Nanobody mutations at the interface with a ribbon-helix-helix protein

The nanobody covers a largely nonpolar patch formed by two helical stretches of its target, along with the adjoining C-terminal tail. The target is a ribbon-helix-helix domain-containing protein from Hyphomicrobiales.

Target sequence: MTGAPEGLRKRSVMIAGHRTSVSLEGPFWEALQQLAAARGLSVQALIGRIDAGRAEQNLSSAIRVFVLREVQAAQTAEPLSRVGEGQG

Starting nanobody: QVQLVETGGGLVQPGGSLRLSCTASGFEFGWYLMHWVRQAPGKGLEWLSGIFAFSNKTFYADSVKGRFTISRDNAKNTLYLQMNSLQPDDTAVYFCAKRKKLFGPGGERYWGQGTQVTVSS

Here is the predicted structure of the unmutated complex.
Amino acid sequence: MTGAPEGLRKRSVMIAGHRTSVSLEGPFWEALQQLAAARGLSVQALIGRIDAGRAEQNLSSAIRVFVLREVQAAQTAEPLSRVGEGQG
Amino acid sequence: QVQLVETGGGLVQPGGSLRLSCTASGFEFGWYLMHWVRQAPGKGLEWLSGIFAFSNKTFYADSVKGRFTISRDNAKNTLYLQMNSLQPDDTAVYFCAKRKKLFGPGGERYWGQGTQVTVSS
Repeated sequence: MTGAPEGLRKRSVMIAGHRTSVSLEGPFWEALQQLAAARGLSVQALIGRIDAGRAEQNLSSAIRVFVLREVQAAQTAEPLSRVGEGQG
Repeated sequence: QVQLVETGGGLVQPGGSLRLSCTASGFEFGWYLMHWVRQAPGKGLEWLSGIFAFSNKTFYADSVKGRFTISRDNAKNTLYLQMNSLQPDDTAVYFCAKRKKLFGPGGERYWGQGTQVTVSS
């Protein structure tokens, strides 16, 4: 089975009224969607915030770095590595 | 779809060893803190061990510290539990587990089907 969402895909997004393109692998796109939902934002709004802070960095690269840092922070902020709730 | 498949359980004598494996698919394994938990007959879930996604940092419950070793191979999407000096009280179904989502309030976890470990003479 090859159901892992790993492929690089080009996606068109609207940022502050301008269409732009980002190229992100599936895991990054999925994480970005989860981050947006957790923050009560649309994906476009979150990308817009990342775009505003990236200076000279390529937007797709800025998004990947942002996602990586957020994933790392989320695990560091889990002070007890314990499980006891929920089952999918 | 997310799948976690535990293998490696079986019948072992007291003092013996087993190595459990958990093969993962349907998510980015290398990004998730992974755990081992167990459920003994008639008991609730007991957390045993966890391993961070981005470092070699590991954590253990006091009941297994020194006897069990968690590890992972991100290239193979596989989580391991080496269990040494097994005792009858270690008899249980063993599960690997992960958070359902990377972010937001904790709570929901995925578990596999489990693998039975029986320690008996």

All structures and effects on binding are computed, not measured. Each mutant is built on and compared with the reference, the best design so far. Mutations are always in the binder, and numbering is sequential along each chain, not by an antibody scheme.

(1) Leu102Ile alters a CDR3 residue that lies against target Ala31 and Val71 and hydrogen-bonds through its backbone to Gln34. The model indicates a weaker interface. No reliable pose emerges, but branching next to the backbone may fit this helical surface less well.

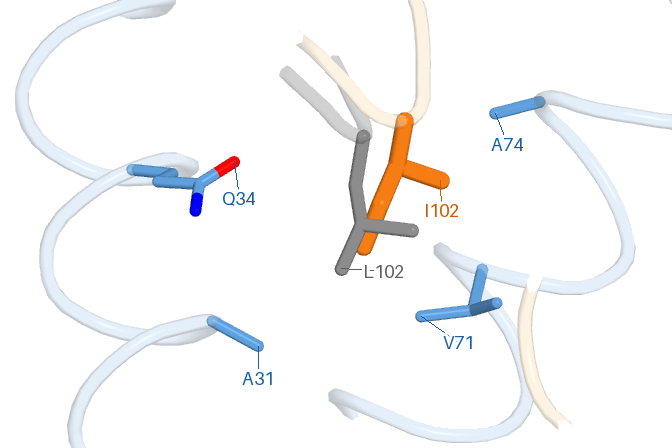
Leu102Ile overlaid on the reference pose, with the old side chain gray, the new one orange, and target Ala31, Gln34, Val71 and Ala74 blue. Dashes in these pictures mark polar contacts in a single prediction; a bond that most other predictions lack is treated as absent in the text.

(2) Consider Arg99Pro/Arg109Tyr. Both CDR3 arginines form salt bridges with target Glu78, and Arg109 also contacts target Val83 and Gln87. Predicted affinity is lowered. The new contacts are uncertain, though losing both positive charges beside the glutamate is a plausible cause.

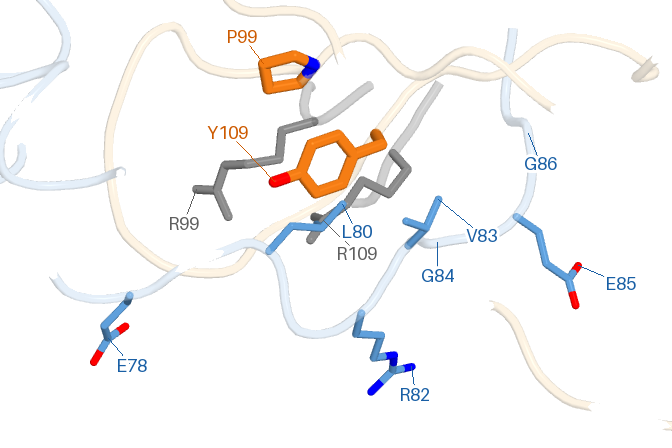
Arg99Pro/Arg109Tyr with target Glu78, Arg82 and Val83.

(3) Trp31His shrinks a CDR1 residue that rests on target Pro27, Phe28, Val67 and Val71, with a backbone hydrogen bond to Gln75. The mutant loses to the reference on predicted affinity. Its placement is unresolved; the smaller, more polar ring probably covers this hydrophobic patch poorly.

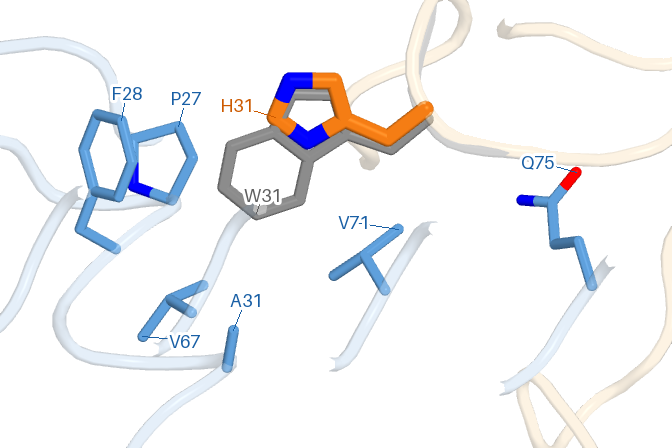
Trp31His on the reference pose, with target Pro27, Phe28, Val67 and Val71.

(4) Phe103Trp/Glu108Arg/Tyr110Glu changes three CDR3 residues, of which only Phe103 has steady contacts, with target Ala31, Gln34, Leu35, Glu70, Val71 and Ala74. The result is predicted to be a poorer binder. It has no dependable pose. Tryptophan may crowd the site between the helices, but the charge changes could also matter.

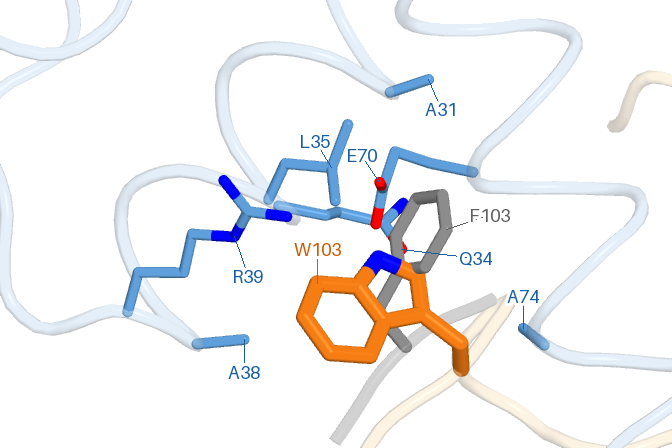
Phe103Trp on the reference pose, with target Ala31, Leu35 and Ala74.

(5) His35Tyr/Phe52Thr/Phe103Lys replaces the same phenylalanine, a histidine against target Val83, and a CDR2 residue that grazes target Gln75. The modelled interface weakens. New contacts cannot be assigned; placing charged lysine in a mostly nonpolar site is one likely cost among the three changes.

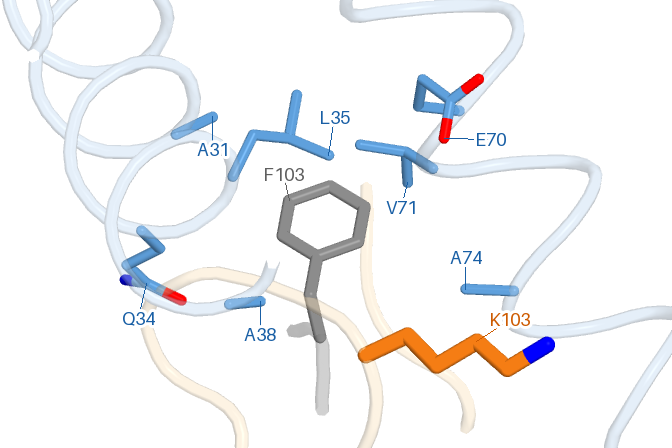
Phe103Lys on the reference pose, with target Leu35, Glu70 and Val71.

(6) Phe54Gln removes a CDR2 ring that sits against target Leu68, Val71, Gln72 and Gln75. Relative to the reference, computed affinity falls. The pose is uncertain, but a polar amide is presumably a poor partner for the leucine and valine.

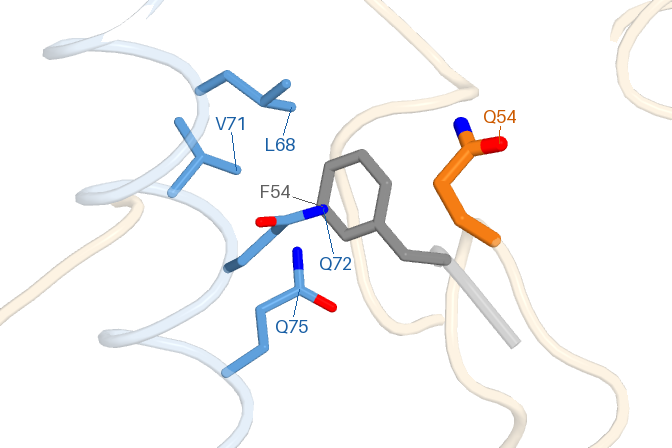
Phe54Gln on the reference pose, with target Leu68, Val71, Gln72 and Gln75.

(7) His35Gln/Arg99Asn changes two residues facing the tail, which contact target Val83 and Glu78 respectively. This mutant trails the reference in predicted affinity. It cannot be placed reliably. Neutral asparagine cannot keep the salt bridge, although that effect is not separated from the histidine's loss.

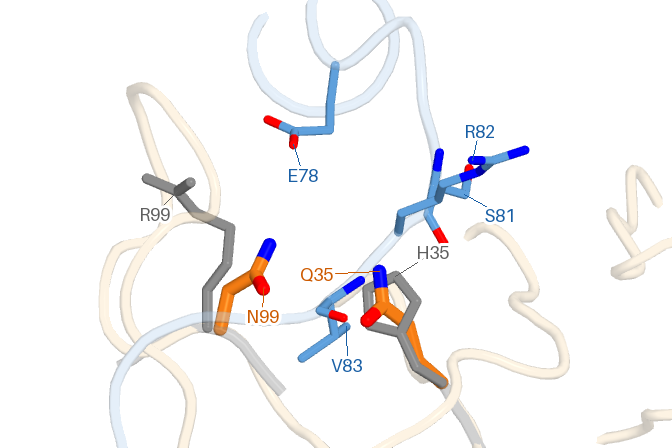
His35Gln/Arg99Asn on the reference pose, with target Glu78 and Val83.

(8) Tyr32Arg puts a charge at a CDR1 position that only brushes target Gln34 and Gln75. The nanobody is expected to bind less well. No trustworthy pose results, and the tyrosine's slight contacts do not explain the loss.

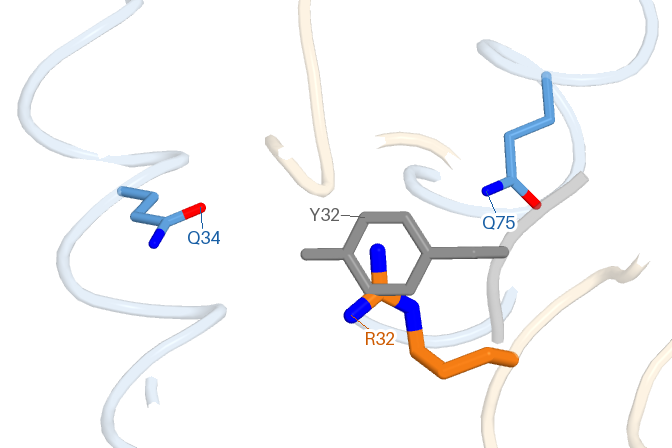
Tyr32Arg with target Gln34 and Gln75.

(9) Tyr32Gln/Leu33His replaces that tyrosine and its neighbor, which leans on target Glu78. The model reports a weakened interface. With the geometry unresolved, either lost leucine packing or a change in CDR1 shape could be responsible.

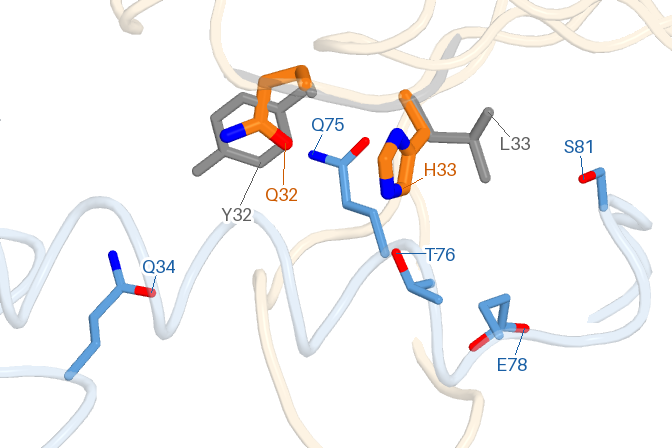
Tyr32Gln/Leu33His on the reference pose, with target Gln34, Gln75 and Glu78.

(10) Phe54Leu keeps a hydrophobic side chain where the ring meets target Leu68, Val71, Gln72 and Gln75. Predicted affinity is lowered. The contacts are undetermined, but together with the glutamine result this suggests that the site favors a broad, flat ring over hydrophobicity alone.

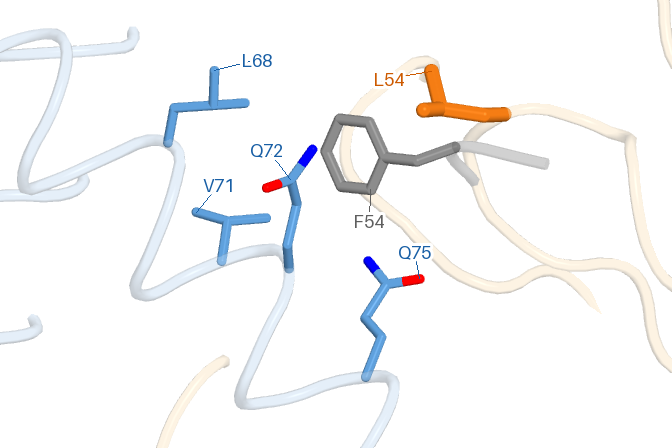
Phe54Leu on the reference pose, with target Leu68, Val71, Gln72 and Gln75.

(11) Trp31Thr/His35Trp/Gly107Arg alters the tryptophan on the helical patch, the histidine at target Val83, and a CDR3 glycine that skims target Gly86. The mutant loses on computed affinity. No clear pose is found. Threonine probably leaves much of the patch uncovered, though either larger substitution may contribute.

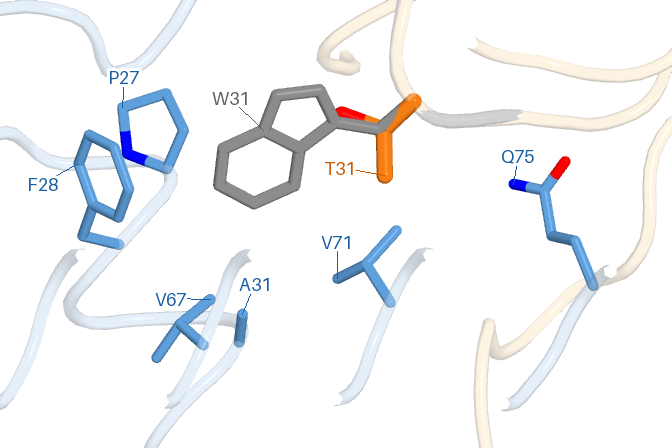
Trp31Thr on the reference pose, with target Pro27, Phe28, Val67 and Val71.

(12) Glu28Thr/Phe52Arg replaces a CDR1 glutamate that rests on target Pro27, near the like-charged Glu6, and the phenylalanine that grazes target Gln75. The mutant is predicted to be a far better binder and becomes the reference. Its new side chains make only light contact, Thr28 with target Pro27 and Arg52 with target Gln75 and Thr76. Elsewhere, binder Leu33 and His35 gain packing against target Leu80, and framework Trp47 trades contact with target Arg82 for a hydrogen bond to the Leu80 backbone. Relief of charge repulsion and a better-seated tail may both help, but neither mutation is tested alone.

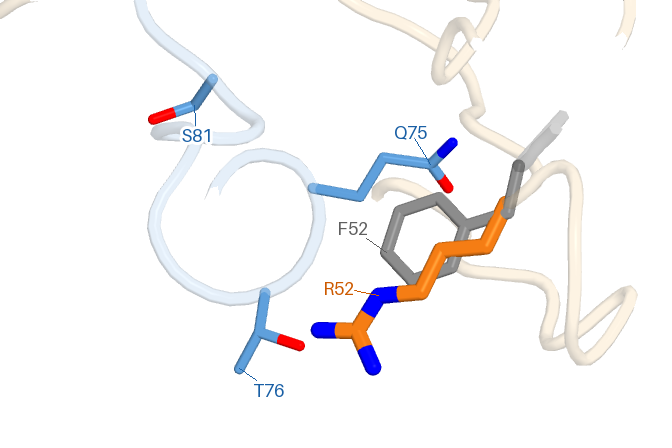
Phe52Arg with target Gln75, Thr76 and Ser81.

(13) Arg52Lys/Phe103Tyr makes conservative changes to the arginine near target Gln75 and Thr76 and the ring between the helices. The modelled interface is much weaker. No convincing pose remains. Burial of the tyrosine hydroxyl may be costly, although a role for the lysine cannot be excluded.

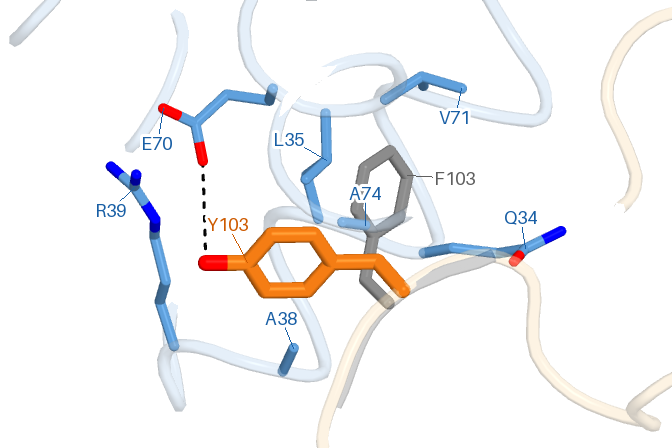
Phe103Tyr with target Gln34, Leu35, Glu70 and Ala74.

(14) Consider Gly107Trp, at a position now in faint contact with target Val83 and Gly84. Predicted affinity is raised, and the mutation is carried forward. The tryptophan lies against target Ala77, Glu78 and Pro79, while framework Val37 and Trp47 gain contact with target Val83. The broad ring probably supplies packing where the helix gives way to the tail.

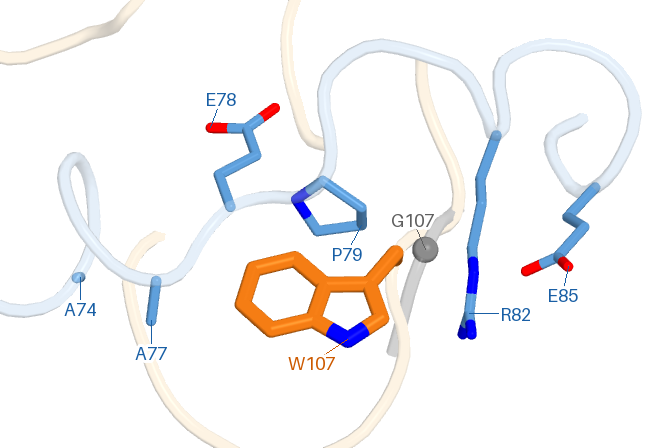
Gly107Trp with target Ala77, Glu78 and Pro79.

(15) Gly30Leu/Ala53Tyr/Tyr110Phe changes all three CDRs. Binder Gly30 has no steady contact, Ala53 hydrogen-bonds through its backbone to target Gln75, and Tyr110 brushes target Gln87. The mutant wins on predicted affinity and becomes the reference. Leu30 and Tyr53 only graze target Gln75, and Phe110 has no lasting contact. Binder Thr28 now packs against target Pro27 and hydrogen-bonds to Glu30. Binder Trp31 gains a hydrogen bond to the target Pro27 backbone but leaves Val67, and binder Leu102 leaves target Val71. The benefit may therefore be indirect, through a repositioned CDR1.

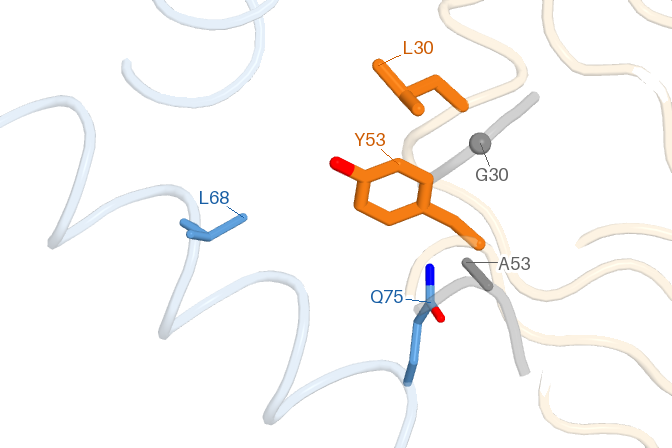
Gly30Leu/Ala53Tyr with target Leu68 and Gln75.

(16) Trp31Met/Tyr32Phe/Phe110Tyr replaces the tryptophan bonded to target Pro27 and the tyrosine near target Gln34 and Gln75, and reverts the noncontacting position 110. Far poorer binding is predicted. Met31 keeps the same packing partners but lacks the hydrogen bond to Pro27. Phe32 brushes only target Gln75, Tyr110 makes no steady contact, and binder Phe54 loses target Val71. Loss of the rigid indole and its NH donor is a plausible cause, though not an isolated one.

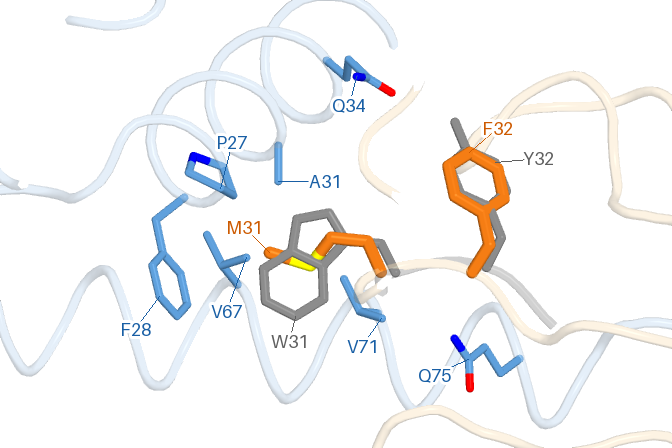
Trp31Met/Tyr32Phe with target Pro27, Phe28, Val71 and Gln75.

(17) Thr28Arg/Trp31Leu/Leu102Gln alters the threonine bonded to target Glu30, the same tryptophan, and the leucine against target Ala31 and Gln34. In the model, the interface weakens sharply. The pose is undefined, but reduced hydrophobic cover of the helices may outweigh any attraction between arginine and nearby target glutamates.

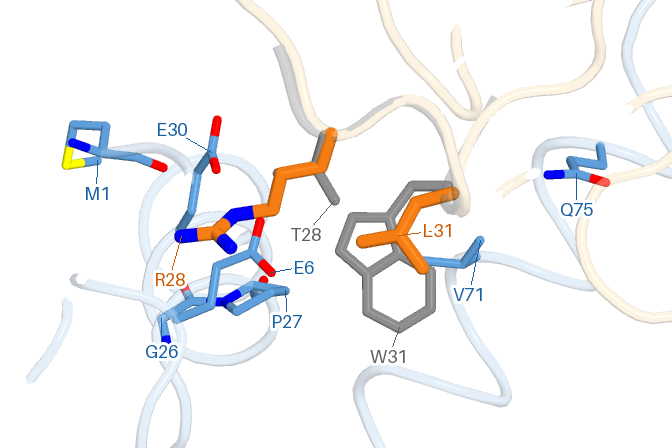
Thr28Arg/Trp31Leu on the reference pose, with target Glu6, Pro27, Glu30 and Val71.

(18) Trp107Ile puts a smaller, branched side chain in place of the ring on target Ala77, Glu78 and Pro79. Computed affinity is greatly lowered. Isoleucine contacts target Arg82 instead, binder Leu33 loses target Glu78 and Leu80, and binder His35 loses a hydrogen bond to Glu78. New contacts from binder Arg52 and Phe59 to target Gln75 and Ala77 apparently do not compensate. As with glycine, the comparison suggests that a large ring helps seat the tail.

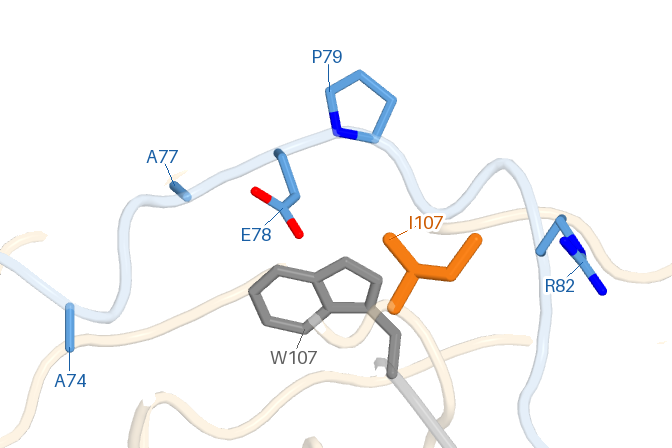
Trp107Ile with target Ala77, Glu78, Pro79 and Arg82.

The best design is mutant 15, which carries Glu28Thr/Gly30Leu/Phe52Arg/Ala53Tyr/Gly107Trp/Tyr110Phe. It ranks far above the start in predicted binding, and its interface is modelled with moderate confidence.

Final nanobody: QVQLVETGGGLVQPGGSLRLSCTASGFTFLWYLMHWVRQAPGKGLEWLSGIRYFSNKTFYADSVKGRFTISRDNAKNTLYLQMNSLQPDDTAVYFCAKRKKLFGPGWERFWGQGTQVTVSS

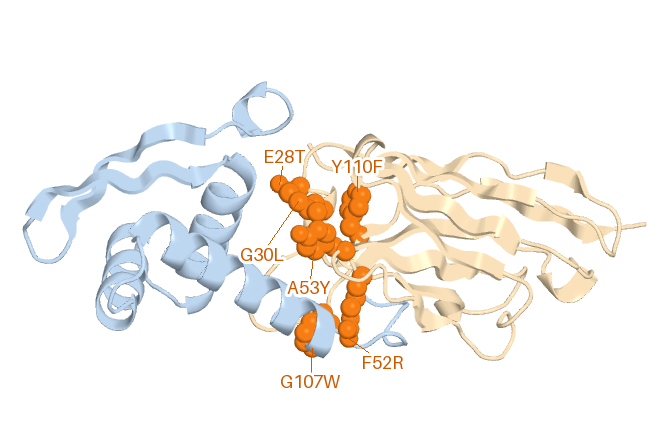
The final complex, with the target pale blue, the binder pale orange, and side chains that differ from the start as orange spheres.

On the target's helices, the predictions favor large nonpolar binder residues of particular shape: Trp31, Phe54 and Leu102, each supported by single mutations. Phe103 spans both helices, and every mutant replacing it ranks lower, though always with other changes present. At the edge, the favored pairing is a small, neutral hydrogen-bonding residue at binder position 28 with arginine at 52.

Along the tail, the predictions favor a broad ring at binder position 107, Arg99 and Arg109 beside target Glu78, and Leu33, His35 and framework Trp47 around target Leu80. They argue against shrinking the aromatic residues at 31, 54 and 107, replacing Tyr32, or assuming that a conservative swap is harmless. Less directly, they disfavor an acidic residue near target Glu6 and the removal of positive charge near target Glu78.